Biochemist: The target is a nucleotidyltransferase from Ectothiorhodospiraceae, possibly one domain of it: MSTEAIIQQLRACFSEVQPSVLAAYLYGSHARGEARPGSDVDVALLLKPEHAAATLVGPIRRIQGELERRLRCEVDVLDLRSAPVDLVHRVLRDGVLLVENDANARIAFEVDARNRYFDLLPYLQEYRRRPVA

The starting minibinder is: MLDEEIFKKFEKLEILQELKEMVYRIMRIYEKLIRALKNDKEGEEAFNEVVKEYVELEKLEEFIDREEERVTEELIKLARERRRERRRRRR

This is the structural model for those sequences.
């Protein structure tokens, strides 16, 4: 299945009512144009704060199951609110927006995530270069 | 020059992220086991026990998330403080 077909199917899925979801993105190799046959489908969710839990009955597991059933492939679903700062930045920079149910919440989240990333960036780069003792 | 306070917090954050990854893997295995036991009449006691253990894993995951958030917020505060200190010294 091509990346374009995956995006169209994902957008169709998210056009149905998802009360927990403020926004969703395709990210990873498909979003970067680097996907190969068998590449995972990576989806990131911005959830309402009261719904951000990765539990058996929570929205992450439910949405993952729905997407996997619909696309007939493995789908990894990321909770953006609990993701590391640099991963959030990469999702927002490279990701393909699938749905936006609350534009004000999405924009506020993006601004805060960018500010956090750039505040930490010089120290993160230095930490990553440090030899492992 | 390495900032020891900031680096110690990055180390803590790295450990928390590794722990969260391991907890997620265990939770995925428990989910498979729960599904396998759900319709097993002879496994009802085992099913209930495994679900109980899964709830404890959920609590652990929530604890890790809170600690990651706390450490991340502390890192951001320190980074902003260091930037302000550098700007004041340039004057």
């Amino acid at each position: 299945m091509s990346t374009e077909a995956i995006i169209q199917q994902l957008r169709a899925c998210f056009s149905e009512v998802q009360p927990s979801v403020l926004a969703a993105y395709l990210y990873g190799s498909h979003a970067r144009g680097e996907a190969r046959p068998g590449s995972d489908v990576d989806v990131a969710l911005l959830l309402k704060p009261e719904h951000a839990a990765a539990t058996l009955v929570g929205p992450i597991r439910r949405i993952q199951g729905e997407l996997e059933r619909r696309l007939r492939c493995e789908v990894d679903v990321l909770d953006l609110r609990s993701a590391p700062v640099d991963l959030v930045h990469r999702v927002l920079r490279d990701g393909v927006l699938l749905v936006e149910n609350d534009a004000n919440a999405r924009i506020a989240f993006e601004v805060d995530a960018r500010n956090r990333y750039f505040d930490l960036l010089p120290y993160l780069q230095e930490y990553r270069r440090r030899p492992v003792a | 020059m390495l900032d020891e306070e900031i680096f110690k917090k990055f180390e803590k954050l790295e450990i928390l992220q590794e722990l969260k990854e391991m907890v997620y893997r265990i939770m995925r295995i428990y989910e498979k086991l729960i599904r396998a036991l759900k319709n097993d009449k002879e496994g009802e006691e085992a099913f209930n026990e495994v679900v109980k253990e899964y709830v404890e894993l959920e609590k652990l995951e929530e604890f890790i998330d809170r600690e990651e958030e706390r450490v991340t917020e502390e890192l951001i505060k320190l980074a902003r403080e260091r930037r302000r200190e550098r700007r004041r010294r340039r004057r």

All structures and binding effects here are computed, not measured.

The first swap is M1G, in the binder's N-terminal loop, where methionine only grazes target E126. What happens?

Structural biologist: Predicted binding is essentially unchanged. Glycine grazes E126 too, so the methionine probably contributes little.

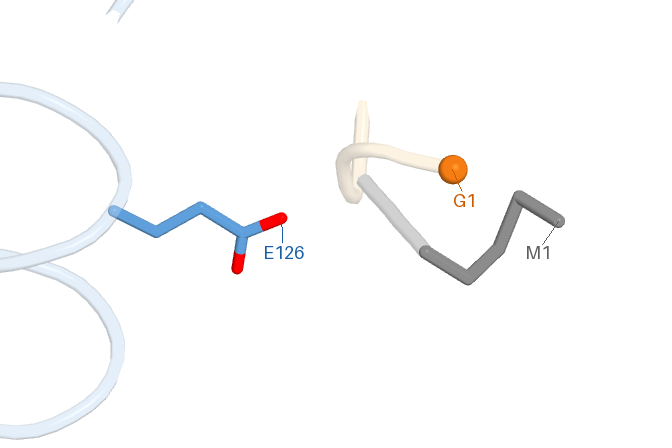
M1G near target E126, with the old side chain gray, the new one orange and target residues blue. Only one of the repeated predictions is pictured each time, with dashes for its possible hydrogen bonds; the discussion ignores those that don't recur across predictions.

Biochemist: What about A79M? That helix 2 alanine rests against target Y123.

Structural biologist: It scores far below the starting design, with no reliable binding arrangement. The space beside the tyrosine may be too tight for methionine.

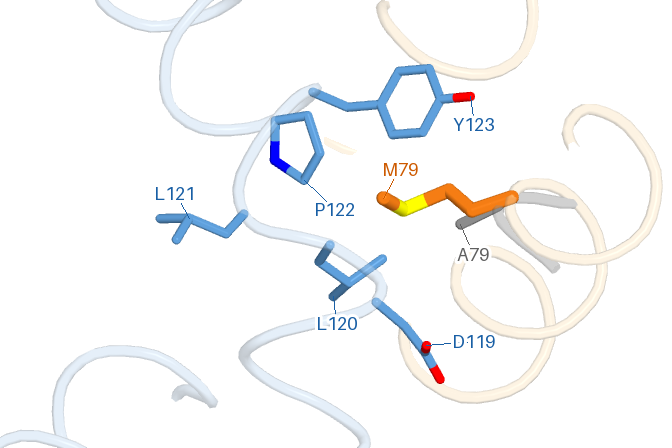
A79M laid onto the earlier design's pose, with target D119, L120, L121, P122 and Y123.

Biochemist: And F10A/R82N? F10, in helix 1, nestles against target Y123, L124 and Y127, while R82, in helix 2, leans on Y123.

Structural biologist: The pair is predicted to weaken binding greatly, and the binder's placement becomes uncertain. Removing a ring from that hydrophobic patch could be costly, but this variant alone cannot separate the swaps.

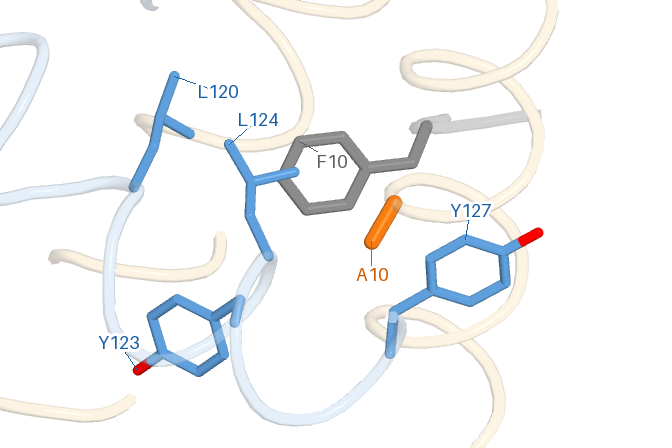
F10A with target L120, Y123, L124 and Y127.

Biochemist: How does E14D fare? The helix 1 glutamate hydrogen-bonds to target Y127.

Structural biologist: It scores level with the starting design. Aspartate keeps the hydrogen bond and lies against the tyrosine, so a shorter acid apparently suffices.

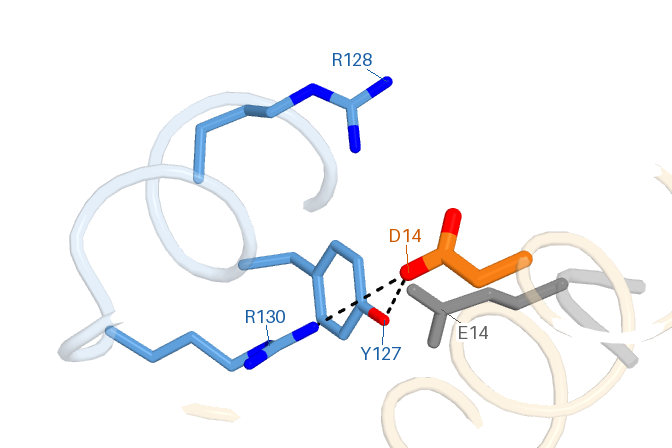
E14D with target Y127, R128 and R130.

Biochemist: In I6V/R82N, both original residues touch target Y123, with I6 reaching from helix 1. What changes?

Structural biologist: Predicted binding hardly moves. V6 still meets Y123, while N82 only skims it. Binder R86 loses its hydrogen bond to Y123, but binder L2 gains contact with Y123 and Y127. Since R82N is tolerated here, F10A is the likelier cause of the earlier drop.

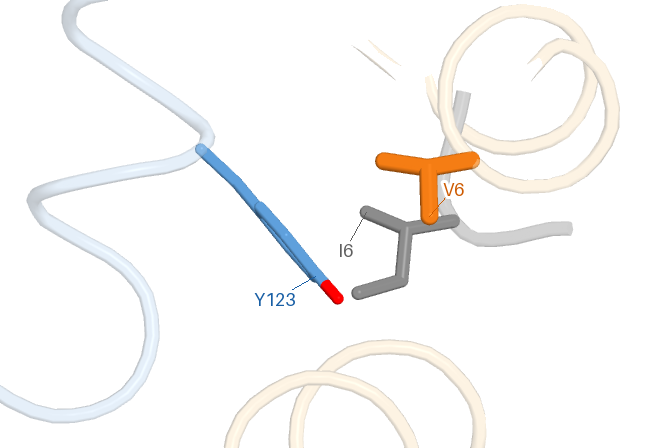
I6V beside target Y123.

Biochemist: What does E14W/L75W do? E14 has its hydrogen bond to target Y127, and L75, in helix 2, brushes target L120.

Structural biologist: This variant scores below the starting design. W14 contacts target D86, L124 and Y127, and W75 contacts D119, L120 and Y123. However, the binder shifts, losing its E73 salt bridge to target R116 and its I76 contacts with R116 and L120. The added bulk may displace useful interactions, though either tryptophan could be responsible.

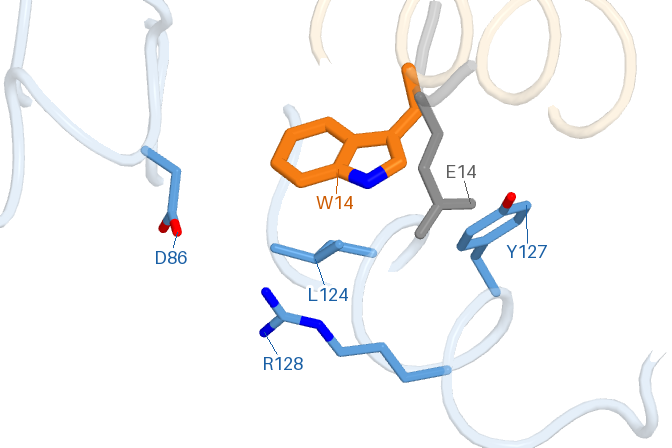
E14W with target D86, L124, Y127 and R128, the old binder laid onto the new pose.

Biochemist: And A79Y, replacing the alanine against target Y123?

Structural biologist: Binding is predicted to weaken sharply, and no dependable complex emerges. Together with methionine, this suggests that position 79 needs a small side chain to let helix 2 sit close.

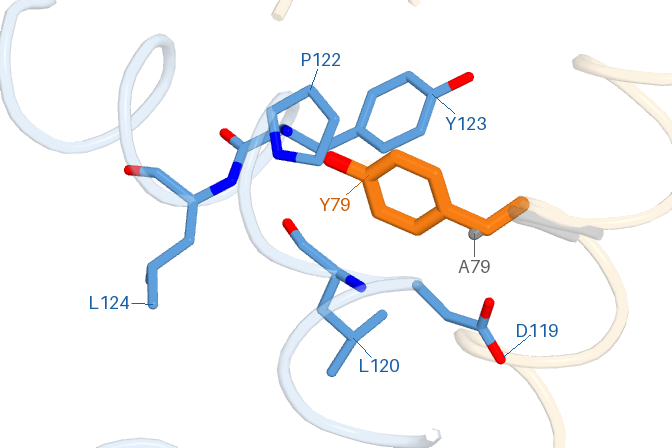
A79Y laid onto the earlier design's pose, with target D119, L120, P122, Y123 and L124.

Biochemist: What about I6F/Y24M? I6 touches target Y123, while Y24, also in helix 1, has no lasting target contact.

Structural biologist: The score is about the same. F6 keeps the Y123 contact, and M24 finds no stable partner. Binder Y54 gains a hydrogen bond to target R61, while binder F7 and E11 lose contact with E126 and Y127, respectively. Those changes may offset each other.

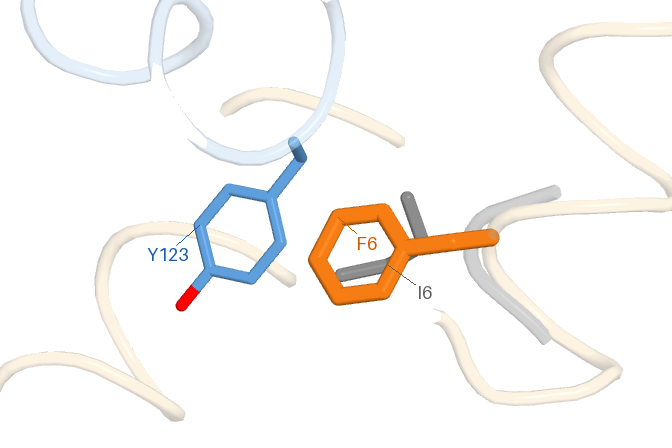
I6F beside target Y123.

Biochemist: E14K/E73V replaces the hydrogen-bond partner of target Y127 and, in helix 2, the salt-bridge partner of target R116. Does it matter?

Structural biologist: Predicted binding holds steady. K14 and V73 scarcely reach those residues, but binder E11 now hydrogen-bonds to Y127 and binder E69 pairs with R116. Neighboring glutamates seem able to take over both jobs.

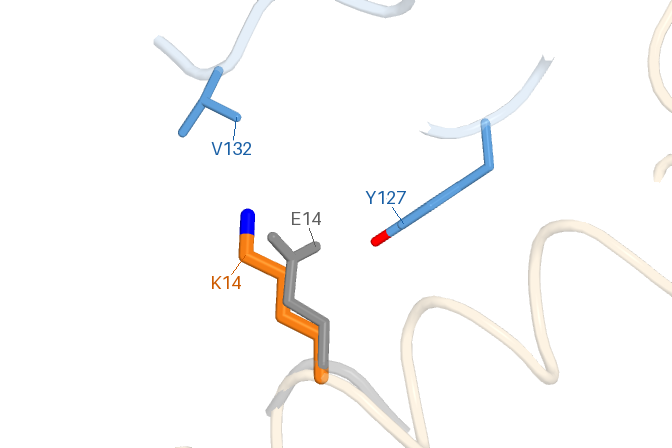
E14K with target Y127 and V132.

Biochemist: How about E31Y? This helix 1 glutamate lies against target L56.

Structural biologist: It scores on a par with the starting design. Tyrosine touches L56 and target R61. Binder R28 trades its like-charge encounter with R61 for a salt bridge to target D76, and binder K32 pairs with target E74. These favorable-looking contacts do not explain the flat result.

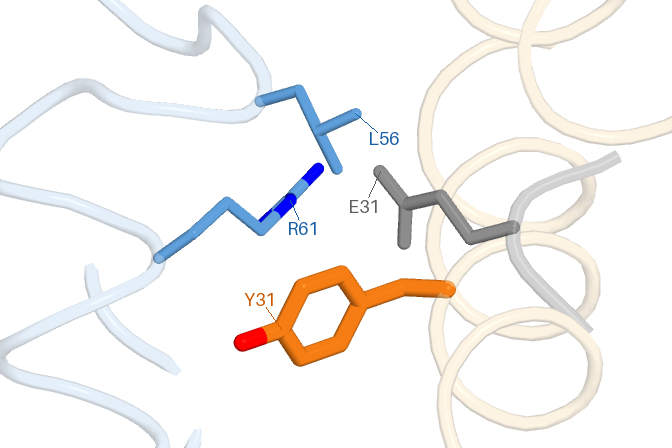
E31Y with target L56 and R61.

Biochemist: What happens with Y24K, at the tyrosine that lacks a consistent target contact?

Structural biologist: It is predicted to strengthen binding and becomes the current lead. The lysine has no persistent partner either, so the effect looks indirect. Binder R28 leaves the similarly charged target R61 and forms salt bridges with target E68 and D76, while binder Y54 hydrogen-bonds to R61. Better charge matching may help, although E31Y brings a partly similar rearrangement without a gain.

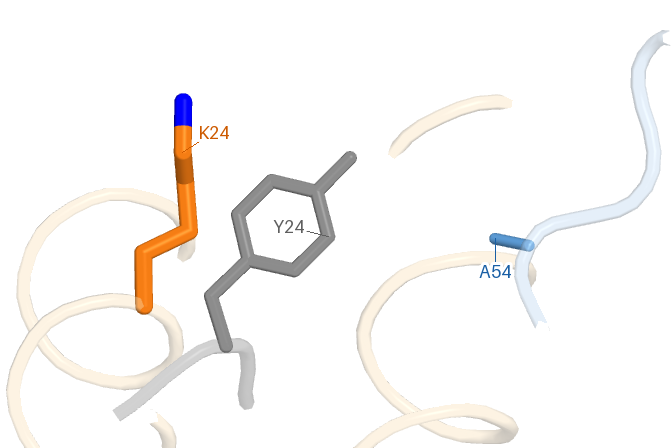
Y24K with target A54.

Biochemist: On that lead, what does I6M/I76V do? I6 contacts target Y123, and I76, in helix 2, sits against target R116 and L120.

Structural biologist: It scores above the current lead and replaces it, carrying Y24K along. M6 and V76 keep those partners. Binder L2 gains contact with target Y123 and E126, including a hydrogen bond from its backbone to E126, while binder Y54 loses its contacts with target L56 and R61. The N-terminus may be better seated, but neither swap can be credited alone.

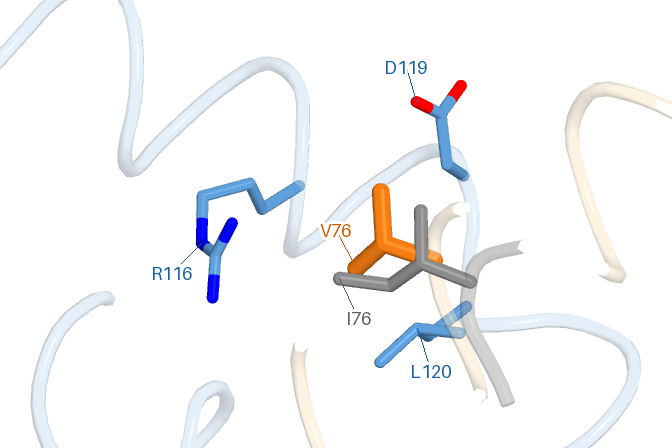
I76V with target R116, D119 and L120.

Biochemist: And E31Y in this background, where the glutamate sits near the likewise negative target E68?

Structural biologist: Here it is predicted to weaken binding. Tyrosine again meets target L56 and R61, but R61 loses its contact with binder M27 and its salt bridge with binder E61. Those losses may outweigh the relief of repulsion and a new salt bridge between binder K32 and target E74. A swap's effect seems to depend on the surrounding contacts.

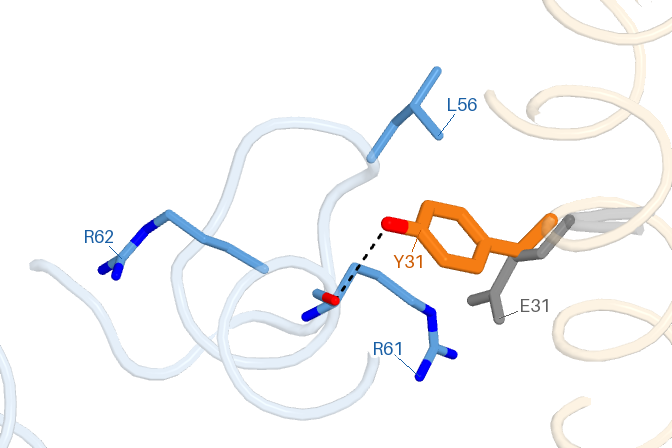
E31Y with target L56, R61 and R62, the old binder laid onto the new pose.

Biochemist: What about K20R/E73D? K20, in helix 1, just reaches target S82, and E73 forms a salt bridge with target R116.

Structural biologist: It roughly ties with the current lead, which stays. R20 hydrogen-bonds to the S82 backbone, and D73 keeps the salt bridge. Both swaps preserve charge, which may be why so little changes.

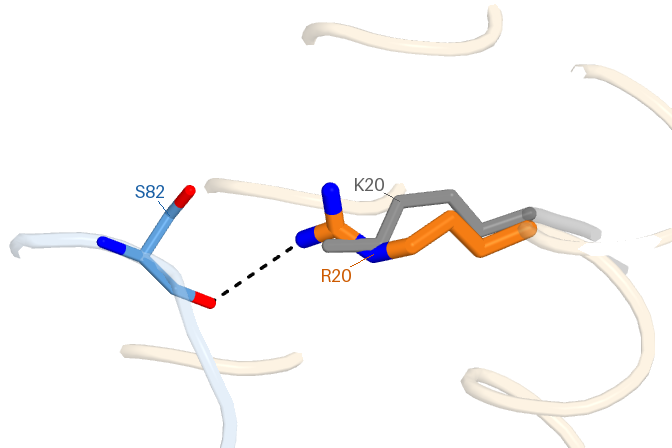
K20R beside target S82.

Biochemist: How does M6Y fare, replacing the methionine against target Y123?

Structural biologist: It scores far below the current lead. Y6 still touches Y123. Farther along helix 1, M27 loses target R61 and R28 loses a hydrogen bond to the target V75 backbone, although binder E31 gains a salt bridge to R61. Phenylalanine is tolerated here in an earlier background, so ring size alone is a poor explanation. The hydroxyl or the changed background might matter, but the contacts leave the large drop unexplained.

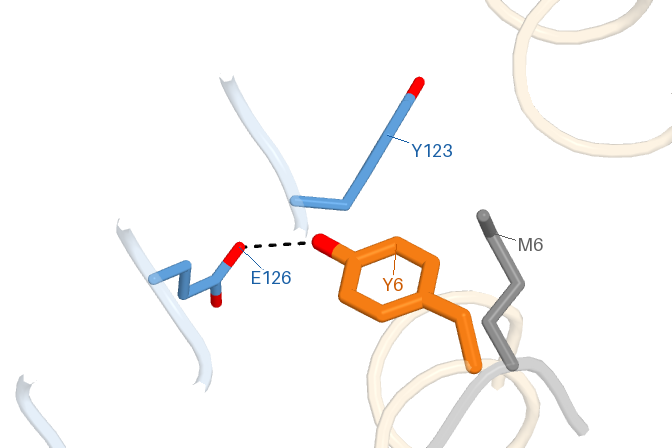
M6Y with target Y123 and E126.

Biochemist: And E11K/Q17F, both in helix 1? E11 skims target Y127, and Q17 rests on target P84.

Structural biologist: Predicted binding stays much the same, so neither is kept. K11 remains marginal, F17 keeps the P84 contact, and the binder's L2 backbone gains a hydrogen bond to target R130. These positions appear fairly permissive.

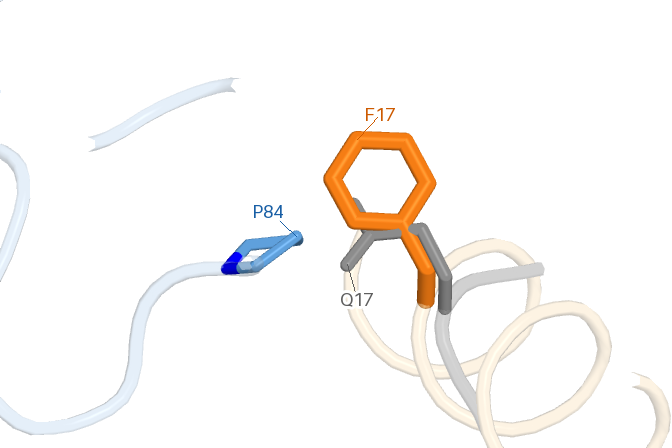
Q17F beside target P84.

Biochemist: What does F10A/E31Q do? F10 lies against target Y123, L124 and Y127, and E31 is near target E68.

Structural biologist: A large weakening of binding is predicted, with no trustworthy placement of the binder. F10A is never tested alone, but both variants containing it fall steeply, suggesting that the ring anchors helix 1.

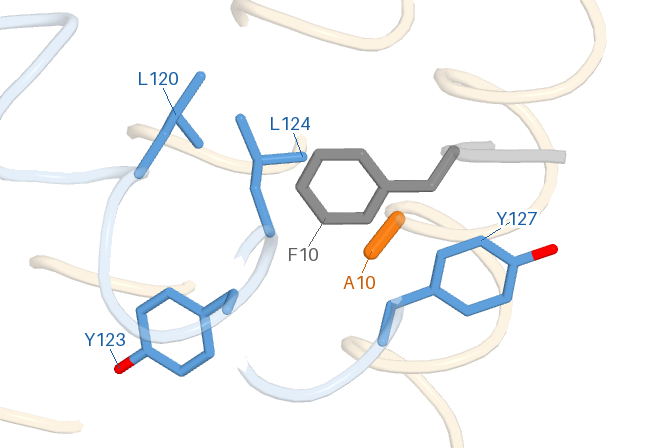
F10A with target L120, Y123, L124 and Y127.

Biochemist: How about E61L/R83T, both in helix 2? Binder E61 forms a salt bridge with target R61, and binder R83 with target D119.

Structural biologist: It scores about even with the current lead and is not kept. L61 has no regular target contact, while T83 hydrogen-bonds to target Y123, including through its backbone. Binder R82 and R86 also settle against Y123, perhaps compensating for the lost salt bridges.

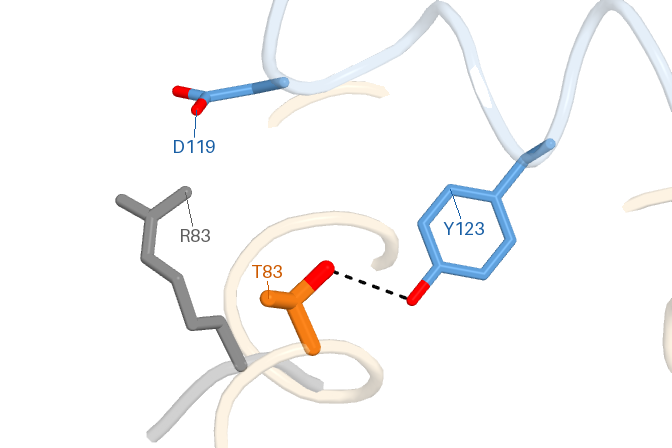
R83T with target D119 and Y123.

Biochemist: Which design comes out best overall?

Structural biologist: The one carrying I6M/Y24K/I76V, which scores above the start and has a confidently predicted interface: MLDEEMFKKFEKLEILQELKEMVKRIMRIYEKLIRALKNDKEGEEAFNEVVKEYVELEKLEEFIDREEERVTEELVKLARERRRERRRRRR

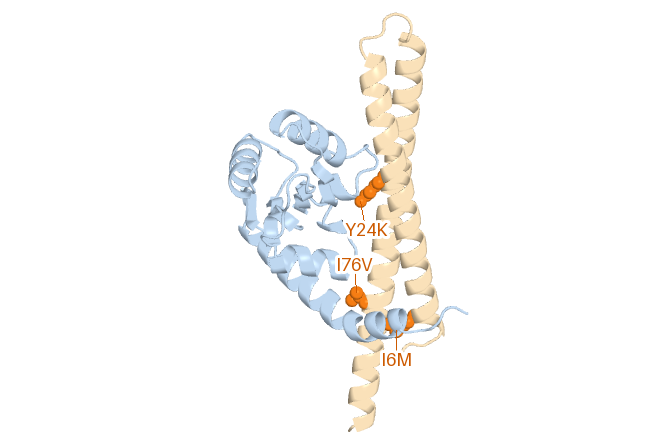
The whole final complex, with the target pale blue, the binder pale orange and side chains that differ from the start as orange spheres.

Biochemist: What does this target want from a binder?

Structural biologist: The predictions favor close hydrophobic contact around target L120, Y123, L124 and Y127. On the binder, that means keeping the aromatic F10 and the small A79, with methionine at 6 and valine at 76 as the best combination tried, and L2 lying alongside Y123 and E126.

Around that core, they favor complementary charges: binder R28 facing target E68 and D76, with lysine at 24 apparently helping indirectly, an acid at 73 or 69 facing target R116, and binder R80 and R83 facing target D119. Individual polar contacts often look replaceable when another residue can step in.

They disfavor bulk at binder position 79, alanine at 10, paired tryptophans at 14 and 75, and, in the final background, tyrosine at 6 or 31. Larger side chains that add contacts do not reliably strengthen predicted binding, perhaps because they can displace contacts already there.